The target was a bacterial stress responsive A/B barrel domain protein. The site was a mostly helical patch on its surface, with a neighbouring strand and loops, and the binder was a nanobody.

Target sequence: MVNHIVLLKVRANVRPEVVEGLFGELEALRDKIPGITSFTGGPYSGPEGINKGFTHGFIMRFSDAGARDVYMDHPEHEVVKVRLREVLEAGPESLVAFDFEG

Starting nanobody, numbered sequentially along the chain rather than by an antibody scheme: QVQLVESGGGSVQAGGSLRLSCAASGVLSRVKYMGWFRQAPGKQREFVAAIMRKDGITYYADSVKGRFTITRDNAKNTMYLQMDSLKPEDTAVYYCNAVAPSRSWFNIHYWGQGTQVTVSS

Predicted complex (target, then binder):
Amino acid sequence: MVNHIVLLKVRANVRPEVVEGLFGELEALRDKIPGITSFTGGPYSGPEGINKGFTHGFIMRFSDAGARDVYMDHPEHEVVKVRLREVLEAGPESLVAFDFEG
Amino acid sequence: QVQLVESGGGSVQAGGSLRLSCAASGVLSRVKYMGWFRQAPGKQREFVAAIMRKDGITYYADSVKGRFTITRDNAKNTMYLQMDSLKPEDTAVYYCNAVAPSRSWFNIHYWGQGTQVTVSS
Repeated sequence: MVNHIVLLKVRANVRPEVVEGLFGELEALRDKIPGITSFTGGPYSGPEGINKGFTHGFIMRFSDAGARDVYMDHPEHEVVKVRLREVLEAGPESLVAFDFEG
Repeated sequence: QVQLVESGGGSVQAGGSLRLSCAASGVLSRVKYMGWFRQAPGKQREFVAAIMRKDGITYYADSVKGRFTITRDNAKNTMYLQMDSLKPEDTAVYYCNAVAPSRSWFNIHYWGQGTQVTVSS
């Protein structure tokens, strides 16, 4: 199992429905890309406020590293990435990706 | 940089065929894959097909599977889209696309200017 965690700084003027729709598009990739075992994501809801400015996050899980690598280069995933970029704060600090096995 | 020039668009009756070409030039060594998108009036640009540079694996949108075939000629740096059994809903501007890595999670996209395909019933 590979866990692919992504944290996002979504611009304040973006309506919640837009992000919900994009996360729905990411989840729908399970029907198009083999080896995606689960998806969950949503807005930051922690009580501590130590989110470092990240407003949203998701976890995509894969059967193995090969499945994750297929996803990373898959053109259907790229379509969603382009739309996701449009809602993020400018600059490289608006997205963190963190992968681990378990 | 990468430059892309499409050709082969036109008008055809439903059930007909067209072949689109995309000639690529510039710095192609880092291109991950090339593909086609299309955009009908008033709609979002949508994925049609792609072919991976490394291993030649192809991907198709569900709406075109079995009707469209993407191929490439590496000697000419040209990609083709054979479109068979065309339907009126295939009417759109078709864009050639190349995708290359950047230093970030987001890739660099190169686009052609587009070629019109019109399918009449």

The site ran mainly from the target's D73 to L88, with L95 on the strand. The nanobody's CDR1 and CDR2 loops met the end around D73, H74 and P75, its framework residues F37 and F47 covered the target's V79, and CDR3 lay along E78, K81, V82, R85 and the leucines. However plausible they sound, all structures and binding effects here were computed, not measured.

## Mutant 1: positions 33, 59 and 99

Substituting Y to F at positions 33 and 59 and V to K at position 99 sharply reduced predicted affinity relative to the starting design. The binder's Y33 (CDR1) had rested against the target's P75 and E78, Y59 (CDR2) against H74 and P75, and V99 (CDR3) had just grazed E78. The mutant could not be placed reliably, so the lost hydroxyls and the added charge could not be judged separately.

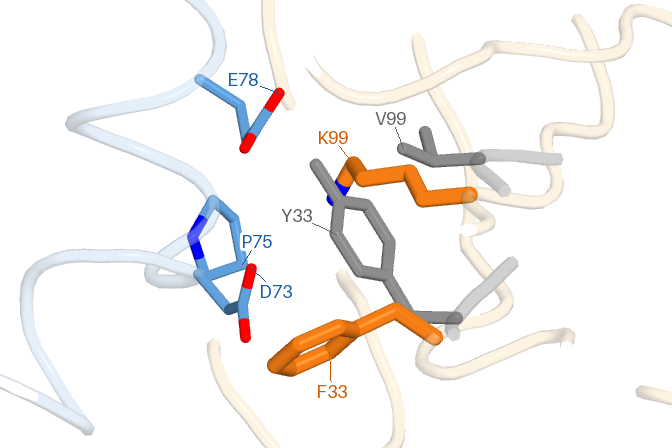
Y to F at position 33 and V to K at position 99 near D73, P75 and E78, with old side chains gray, new ones orange and target residues blue. In every panel, a dashed line is a polar contact in that particular model; the discussion ignores those that don't recur across predictions.

## Mutant 2: positions 32, 106 and 107

The short version for K to G at position 32, F to L at position 106 and N to S at position 107: much worse predicted binding. In CDR1, K32 had formed a salt bridge with the target's D73. In CDR3, F106 had lain against the target's K81, R85, L88 and L95, and N107 had hydrogen-bonded to E78. All the replacements were smaller, and no dependable binding pose emerged.

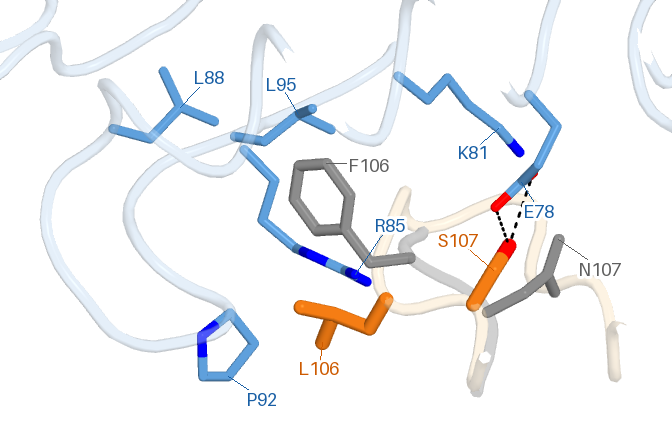
F to L at position 106 and N to S at position 107, with the target's E78, K81, R85, L88 and L95.

## Mutant 3: positions 106, 107 and 109

Changing F to W at position 106, N to D at position 107 and H to N at position 109 yielded a binder predicted to grip more firmly than the starting design. W106 met the same target residues as the phenylalanine, with a broader ring to offer the leucines and the greasy stems of K81 and R85. D107 traded a hydrogen bond for a like charge beside the target's E78, while N109, also in CDR3, kept its hydrogen bond to E78 but no longer nestled against it or V82.

Elsewhere, the binder's K32 settled against D73, and its W105 gained the target's M72 while losing L84. No substitution could take sole credit, and all three were carried forward.

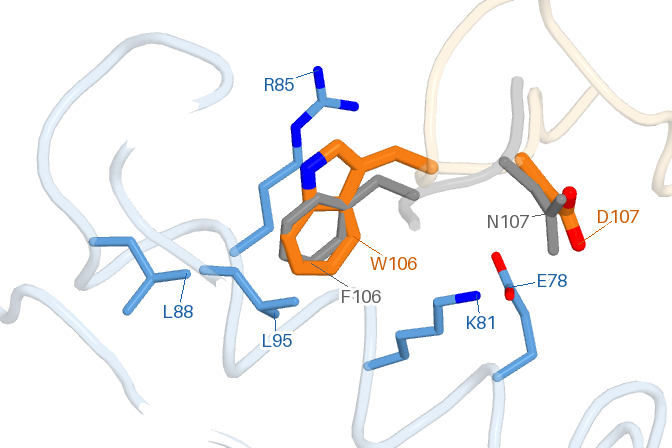
F to W at position 106 and N to D at position 107 beside the target's E78, K81, R85, L88 and L95.

## Mutant 4: position 107

The D to N substitution at position 107 was roughly neutral for predicted affinity. Asparagine removed the like charge and restored the hydrogen bond and close contact with the target's E78, although the binder's W105 lost touch with M72. The tidier chemistry brought no clear gain, so D107 stayed.

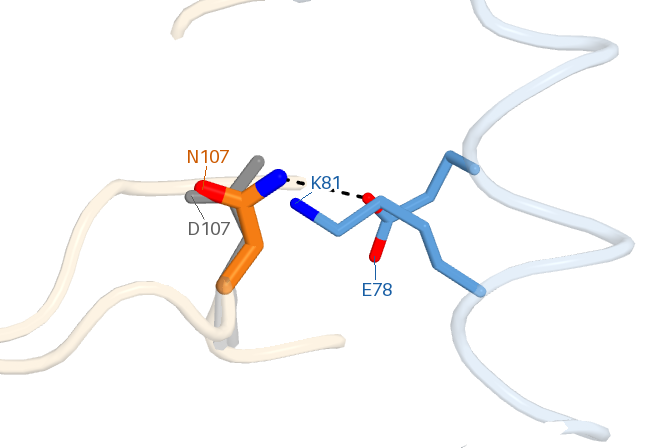
D to N at position 107, with the target's E78 and K81.

## Mutant 5: position 105

The short version for W to I at position 105: likely better binding. The tryptophan in CDR3 had touched the target's M72, K81 and L95. Isoleucine kept only the contact with L95 and a backbone hydrogen bond to K81. A compact hydrophobic side chain may have fitted more comfortably beside the leucine, but the contacts alone did not explain the gain. I105 joined the best design so far.

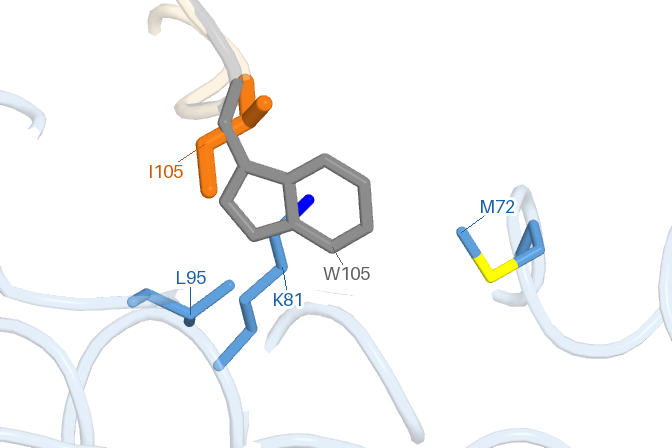
W to I at position 105 near the target's M72, K81 and L95.

## Mutant 6: positions 32, 33 and 109

Changing K to S at position 32, Y to G at position 33 and N to K at position 109 yielded a far weaker predicted grip than that of the best design so far. Lysine at 109 might in principle have paired with the target's E78, but CDR1 had given up both its charge partner for D73 and its ring against P75. The complex could not be modelled with confidence.

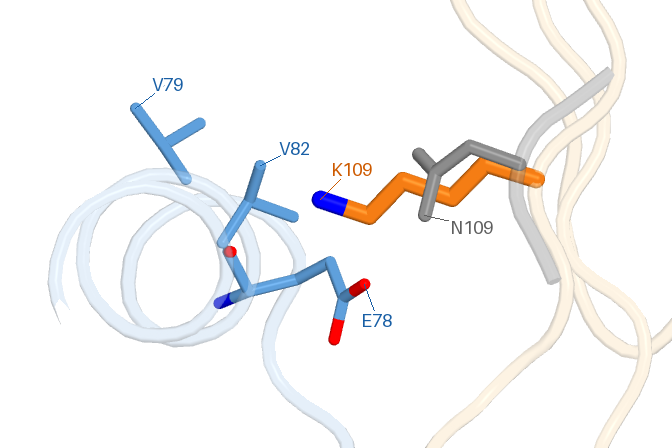
N to K at position 109, overlaid on the earlier design's pose near the target's E78, V79 and V82.

## Mutant 7: position 32

The K to P substitution at position 32 greatly reduced predicted affinity. This change alone left the binder without a reliable pose. Proline could not replace the salt bridge to the target's D73, and its rigid backbone may also have distorted CDR1.

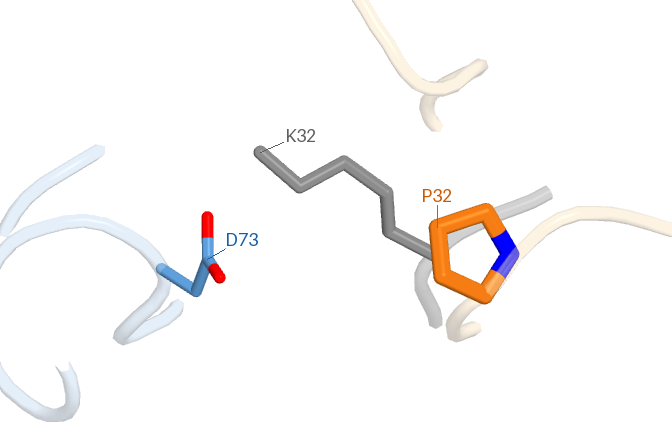
K to P at position 32, overlaid on the earlier design's pose beside the target's D73.

## Mutant 8: positions 59, 99 and 106

The short version for Y to S at position 59, V to Y at position 99 and W to A at position 106: likely much worse binding. The binder lost the rings that had covered the target's H74 and P75 at one end and its K81, R85 and leucines at the other, while gaining bulk near E78. Any of these could have explained the lack of a convincing pose.

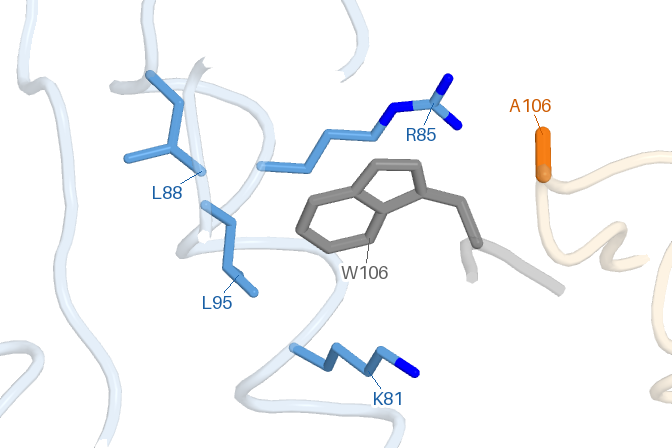
W to A at position 106, overlaid on the earlier design's pose with the target's K81, R85, L88 and L95.

## Mutant 9: position 33

Changing Y to R at position 33 yielded a binder predicted to hold on far less firmly than the best design so far. Arginine still touched the target's P75 and added a hydrogen bond to the backbone of D73, but it lost E78 rather than pairing with it. The binder's K32 also sat less snugly against D73, and its M52 left P75. The new bond apparently could not make up for a flat ring and the packing around it.

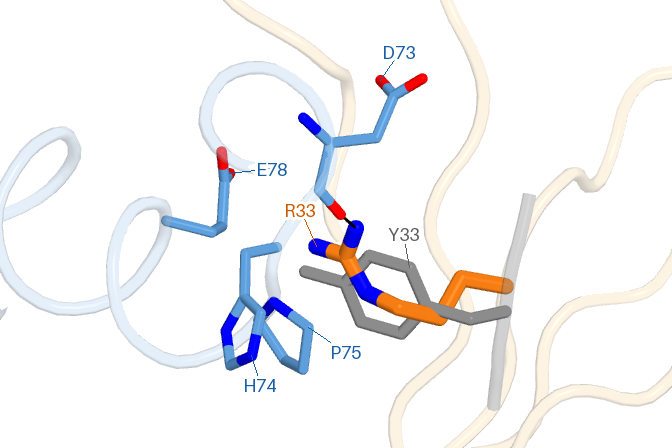
Y to R at position 33 among the target's D73, H74, P75 and E78.

## Mutant 10: position 107

The D to N substitution at position 107, now made alongside I105, left predicted affinity about the same. Asparagine again hydrogen-bonded to the target's E78 and rested against it, while the binder's K32 lost some contact with D73. The position seemed to tolerate either residue, and D107 remained.

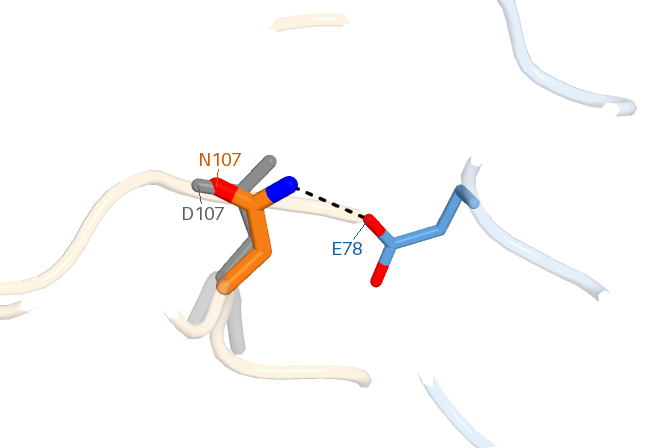
D to N at position 107 beside the target's E78.

## Mutant 11: position 32

The short version for K to H at position 32: a large drop in predicted binding. Histidine is shorter than lysine and mostly uncharged at neutral pH, making it a poor partner for the target's D73. As with proline, no reliable pose was found, which pointed to the lost salt bridge as a shared cause.

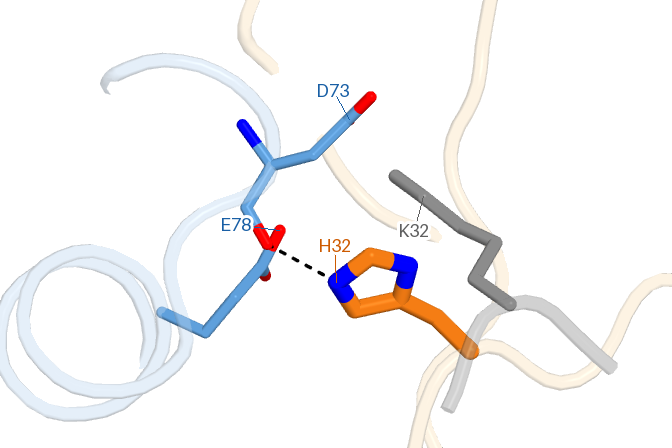
K to H at position 32, with the target's D73 and E78.

## Mutant 12: positions 32, 52 and 59

Changing K to Y at position 32, M to H at position 52 and Y to L at position 59 yielded a much looser predicted grip, with no trustworthy pose. In CDR2, M52 and Y59 had both leaned on the target's P75. Since replacing K32 had been so costly by itself, this mutant said little about either of them.

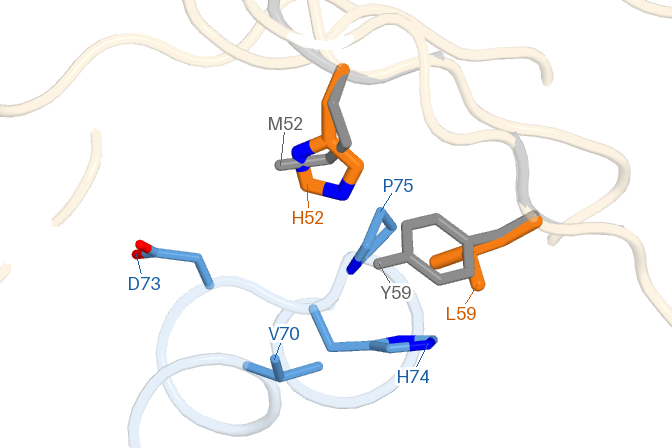
Y to L at position 59 and M to H at position 52, overlaid on the earlier design's pose near the target's V70, D73, H74 and P75.

## Mutant 13: positions 33, 50 and 107

Substituting Y to D at position 33, A to Y at position 50 and D to S at position 107 steeply reduced predicted affinity. Serine removed a like charge near the target's E78, but aspartate at 33 risked introducing another. Tyrosine may also have crowded P75, which the small A50 in CDR2 had already touched. Without a dependable pose, these remained guesses.

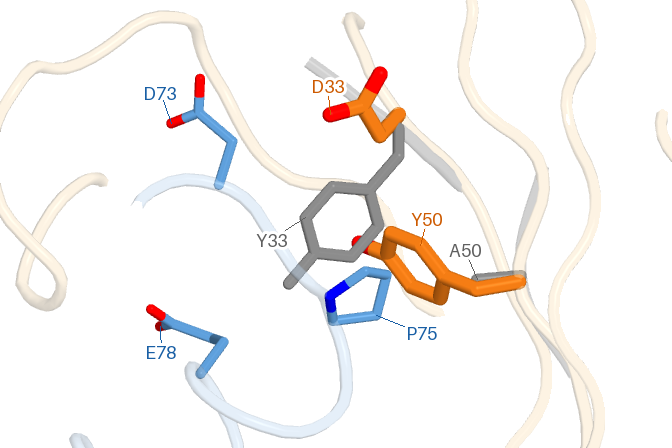
Y to D at position 33 and A to Y at position 50, overlaid on the earlier design's pose near the target's D73, P75 and E78.

## Mutant 14: positions 33, 59 and 99

The short version for Y to K at position 33, Y to L at position 59 and V to P at position 99: far poorer predicted binding. Both tyrosine rings against the target's P75 were gone, and proline may have constrained the base of CDR3. The binder's position was left uncertain, and the result echoed the earlier loss with a positive charge at 33.

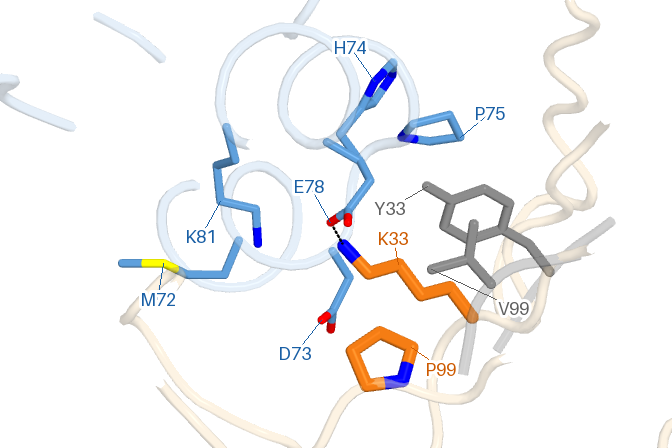
Y to K at position 33 and V to P at position 99, with the target's D73, H74, P75 and E78.

## Mutant 15: positions 59, 107 and 109

Changing Y to H at position 59, D to N at position 107 and N to H at position 109 yielded a binder predicted to grip more firmly than the best design so far. H59 kept a ring against the target's H74 and P75 and added a hydrogen bond to H74. N107 regained its bond to E78, and H109 kept its own while recovering close contact with E78 and V82. The binder's K32 lost some contact with D73.

Because the change at 107 had been neutral alone, the gain probably came from one or both histidines, or from the combination. All three substitutions were kept.

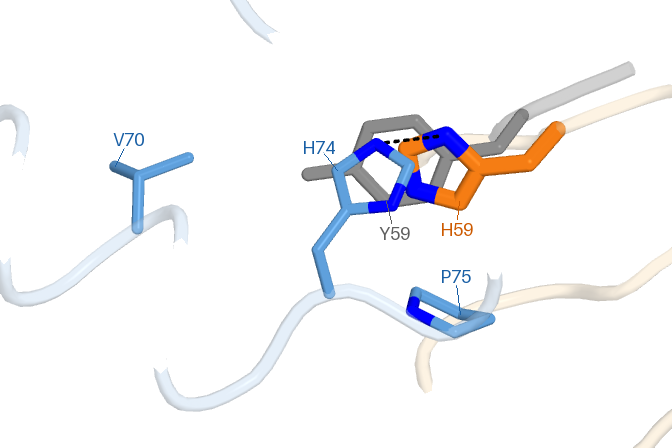
Y to H at position 59 near the target's V70, H74 and P75.

## Mutant 16: positions 33, 106 and 107

Substituting Y to S at position 33, W to Y at position 106 and N to P at position 107 heavily reduced predicted affinity. Serine offered little surface to the target's P75, tyrosine presented a smaller ring to its leucines, and proline could not donate a hydrogen bond to E78. No credible pose was available to sort out these effects.

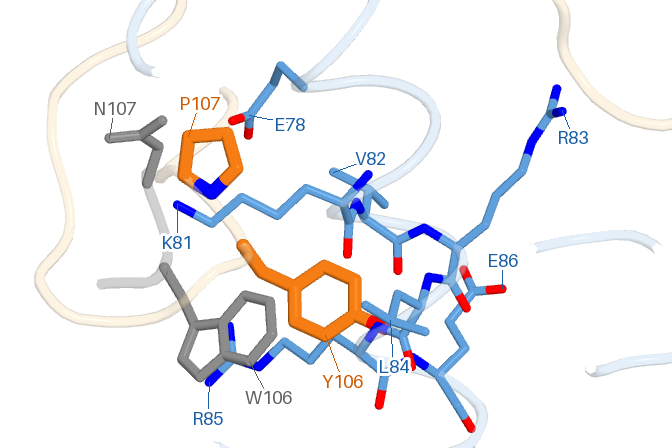
W to Y at position 106 and N to P at position 107, overlaid on the earlier design's pose along the target's E78, K81, V82 and R85.

## Mutant 17: position 106

The short version for W to Y at position 106 on its own: likely worse binding. Tyrosine stayed against the target's K81 and R85 but lost L88 and L95. Phenylalanine had reached both leucines in the starting design, so the polar hydroxyl was a likelier cause than ring size. The loss was milder than in the previous mutant, suggesting that the other substitutions there had also hurt.

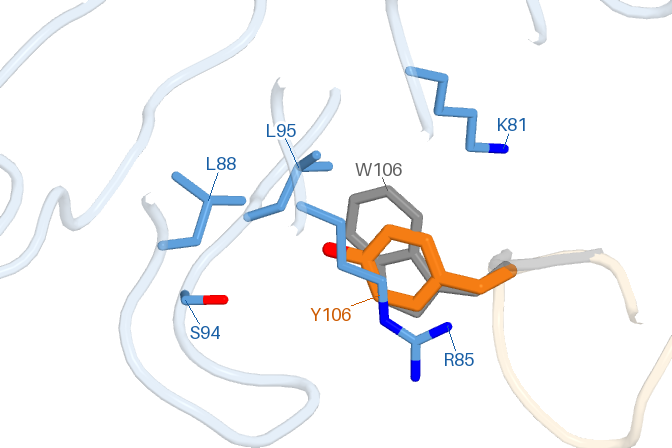
W to Y at position 106, with the target's K81, R85, L88 and L95.

## Mutant 18: positions 33, 50 and 105

Changing Y to K at position 33, A to S at position 50 and I to D at position 105 yielded a far weaker predicted grip than that of the best design so far. Each put a polar or charged group against a nonpolar target residue, P75 for the first two and L95 for the last. That mismatch may have been why the binder found no clear pose.

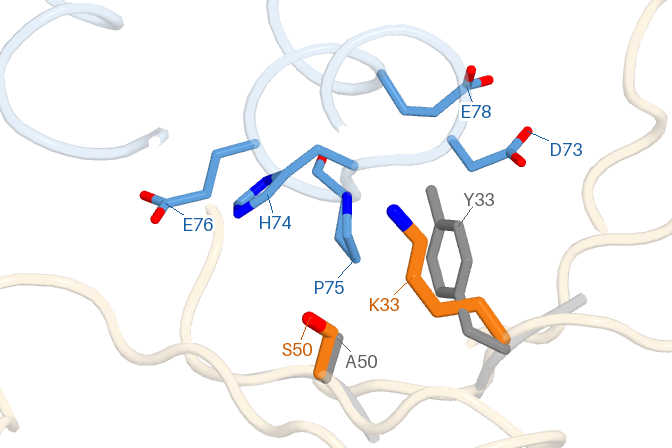
Y to K at position 33 and A to S at position 50, overlaid on the earlier design's pose near the target's D73, P75 and E78.

## The final design

Mutant 15 was the best overall, with a confidently modelled interface and far better predicted binding than the start. Its net substitutions were Y to H at position 59, W to I at position 105 and F to W at position 106, as positions 107 and 109 had returned to their original residues.

Final sequence: QVQLVESGGGSVQAGGSLRLSCAASGVLSRVKYMGWFRQAPGKQREFVAAIMRKDGITHYADSVKGRFTITRDNAKNTMYLQMDSLKPEDTAVYYCNAVAPSRSIWNIHYWGQGTQVTVSS

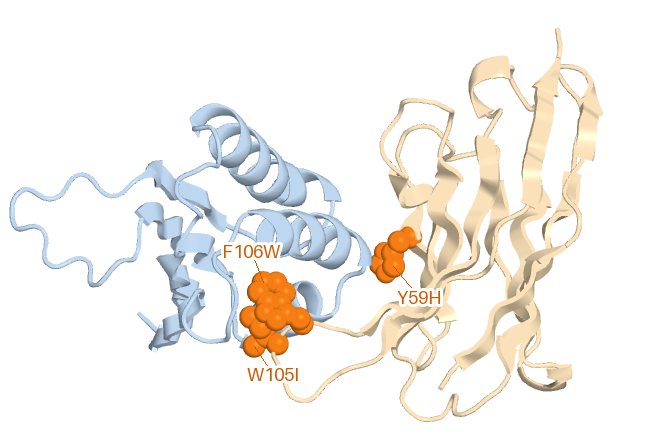
The whole final complex, with the target pale blue, the binder pale orange and side chains that differ from the start shown as orange spheres.

## What this target wanted

At one end of the site, the predictions favored lysine at binder position 32 to pair with the target's D73, and tyrosine at 33 against P75 and E78. Every mutant that changed either fared far worse, though only P and H at 32 and R at 33 were tested alone. The binder's A50 and M52 also bordered P75, as did H59, whose ring could hydrogen-bond to H74. Framework residues F37 and F47 covered the target's V79 but were never varied.

In CDR3, the predictions favored a compact hydrophobic residue at 105 beside the target's L95, and a large, mostly nonpolar ring at 106 spanning K81, R85, L88 and L95. N107 and H109 supplied hydrogen bonds to E78, though aspartate served about as well at 107. The changes to avoid, on these predictions, were removing the charge at 32, trading the ring at 33 for a charged side chain, and bringing polar groups up against the target's leucines.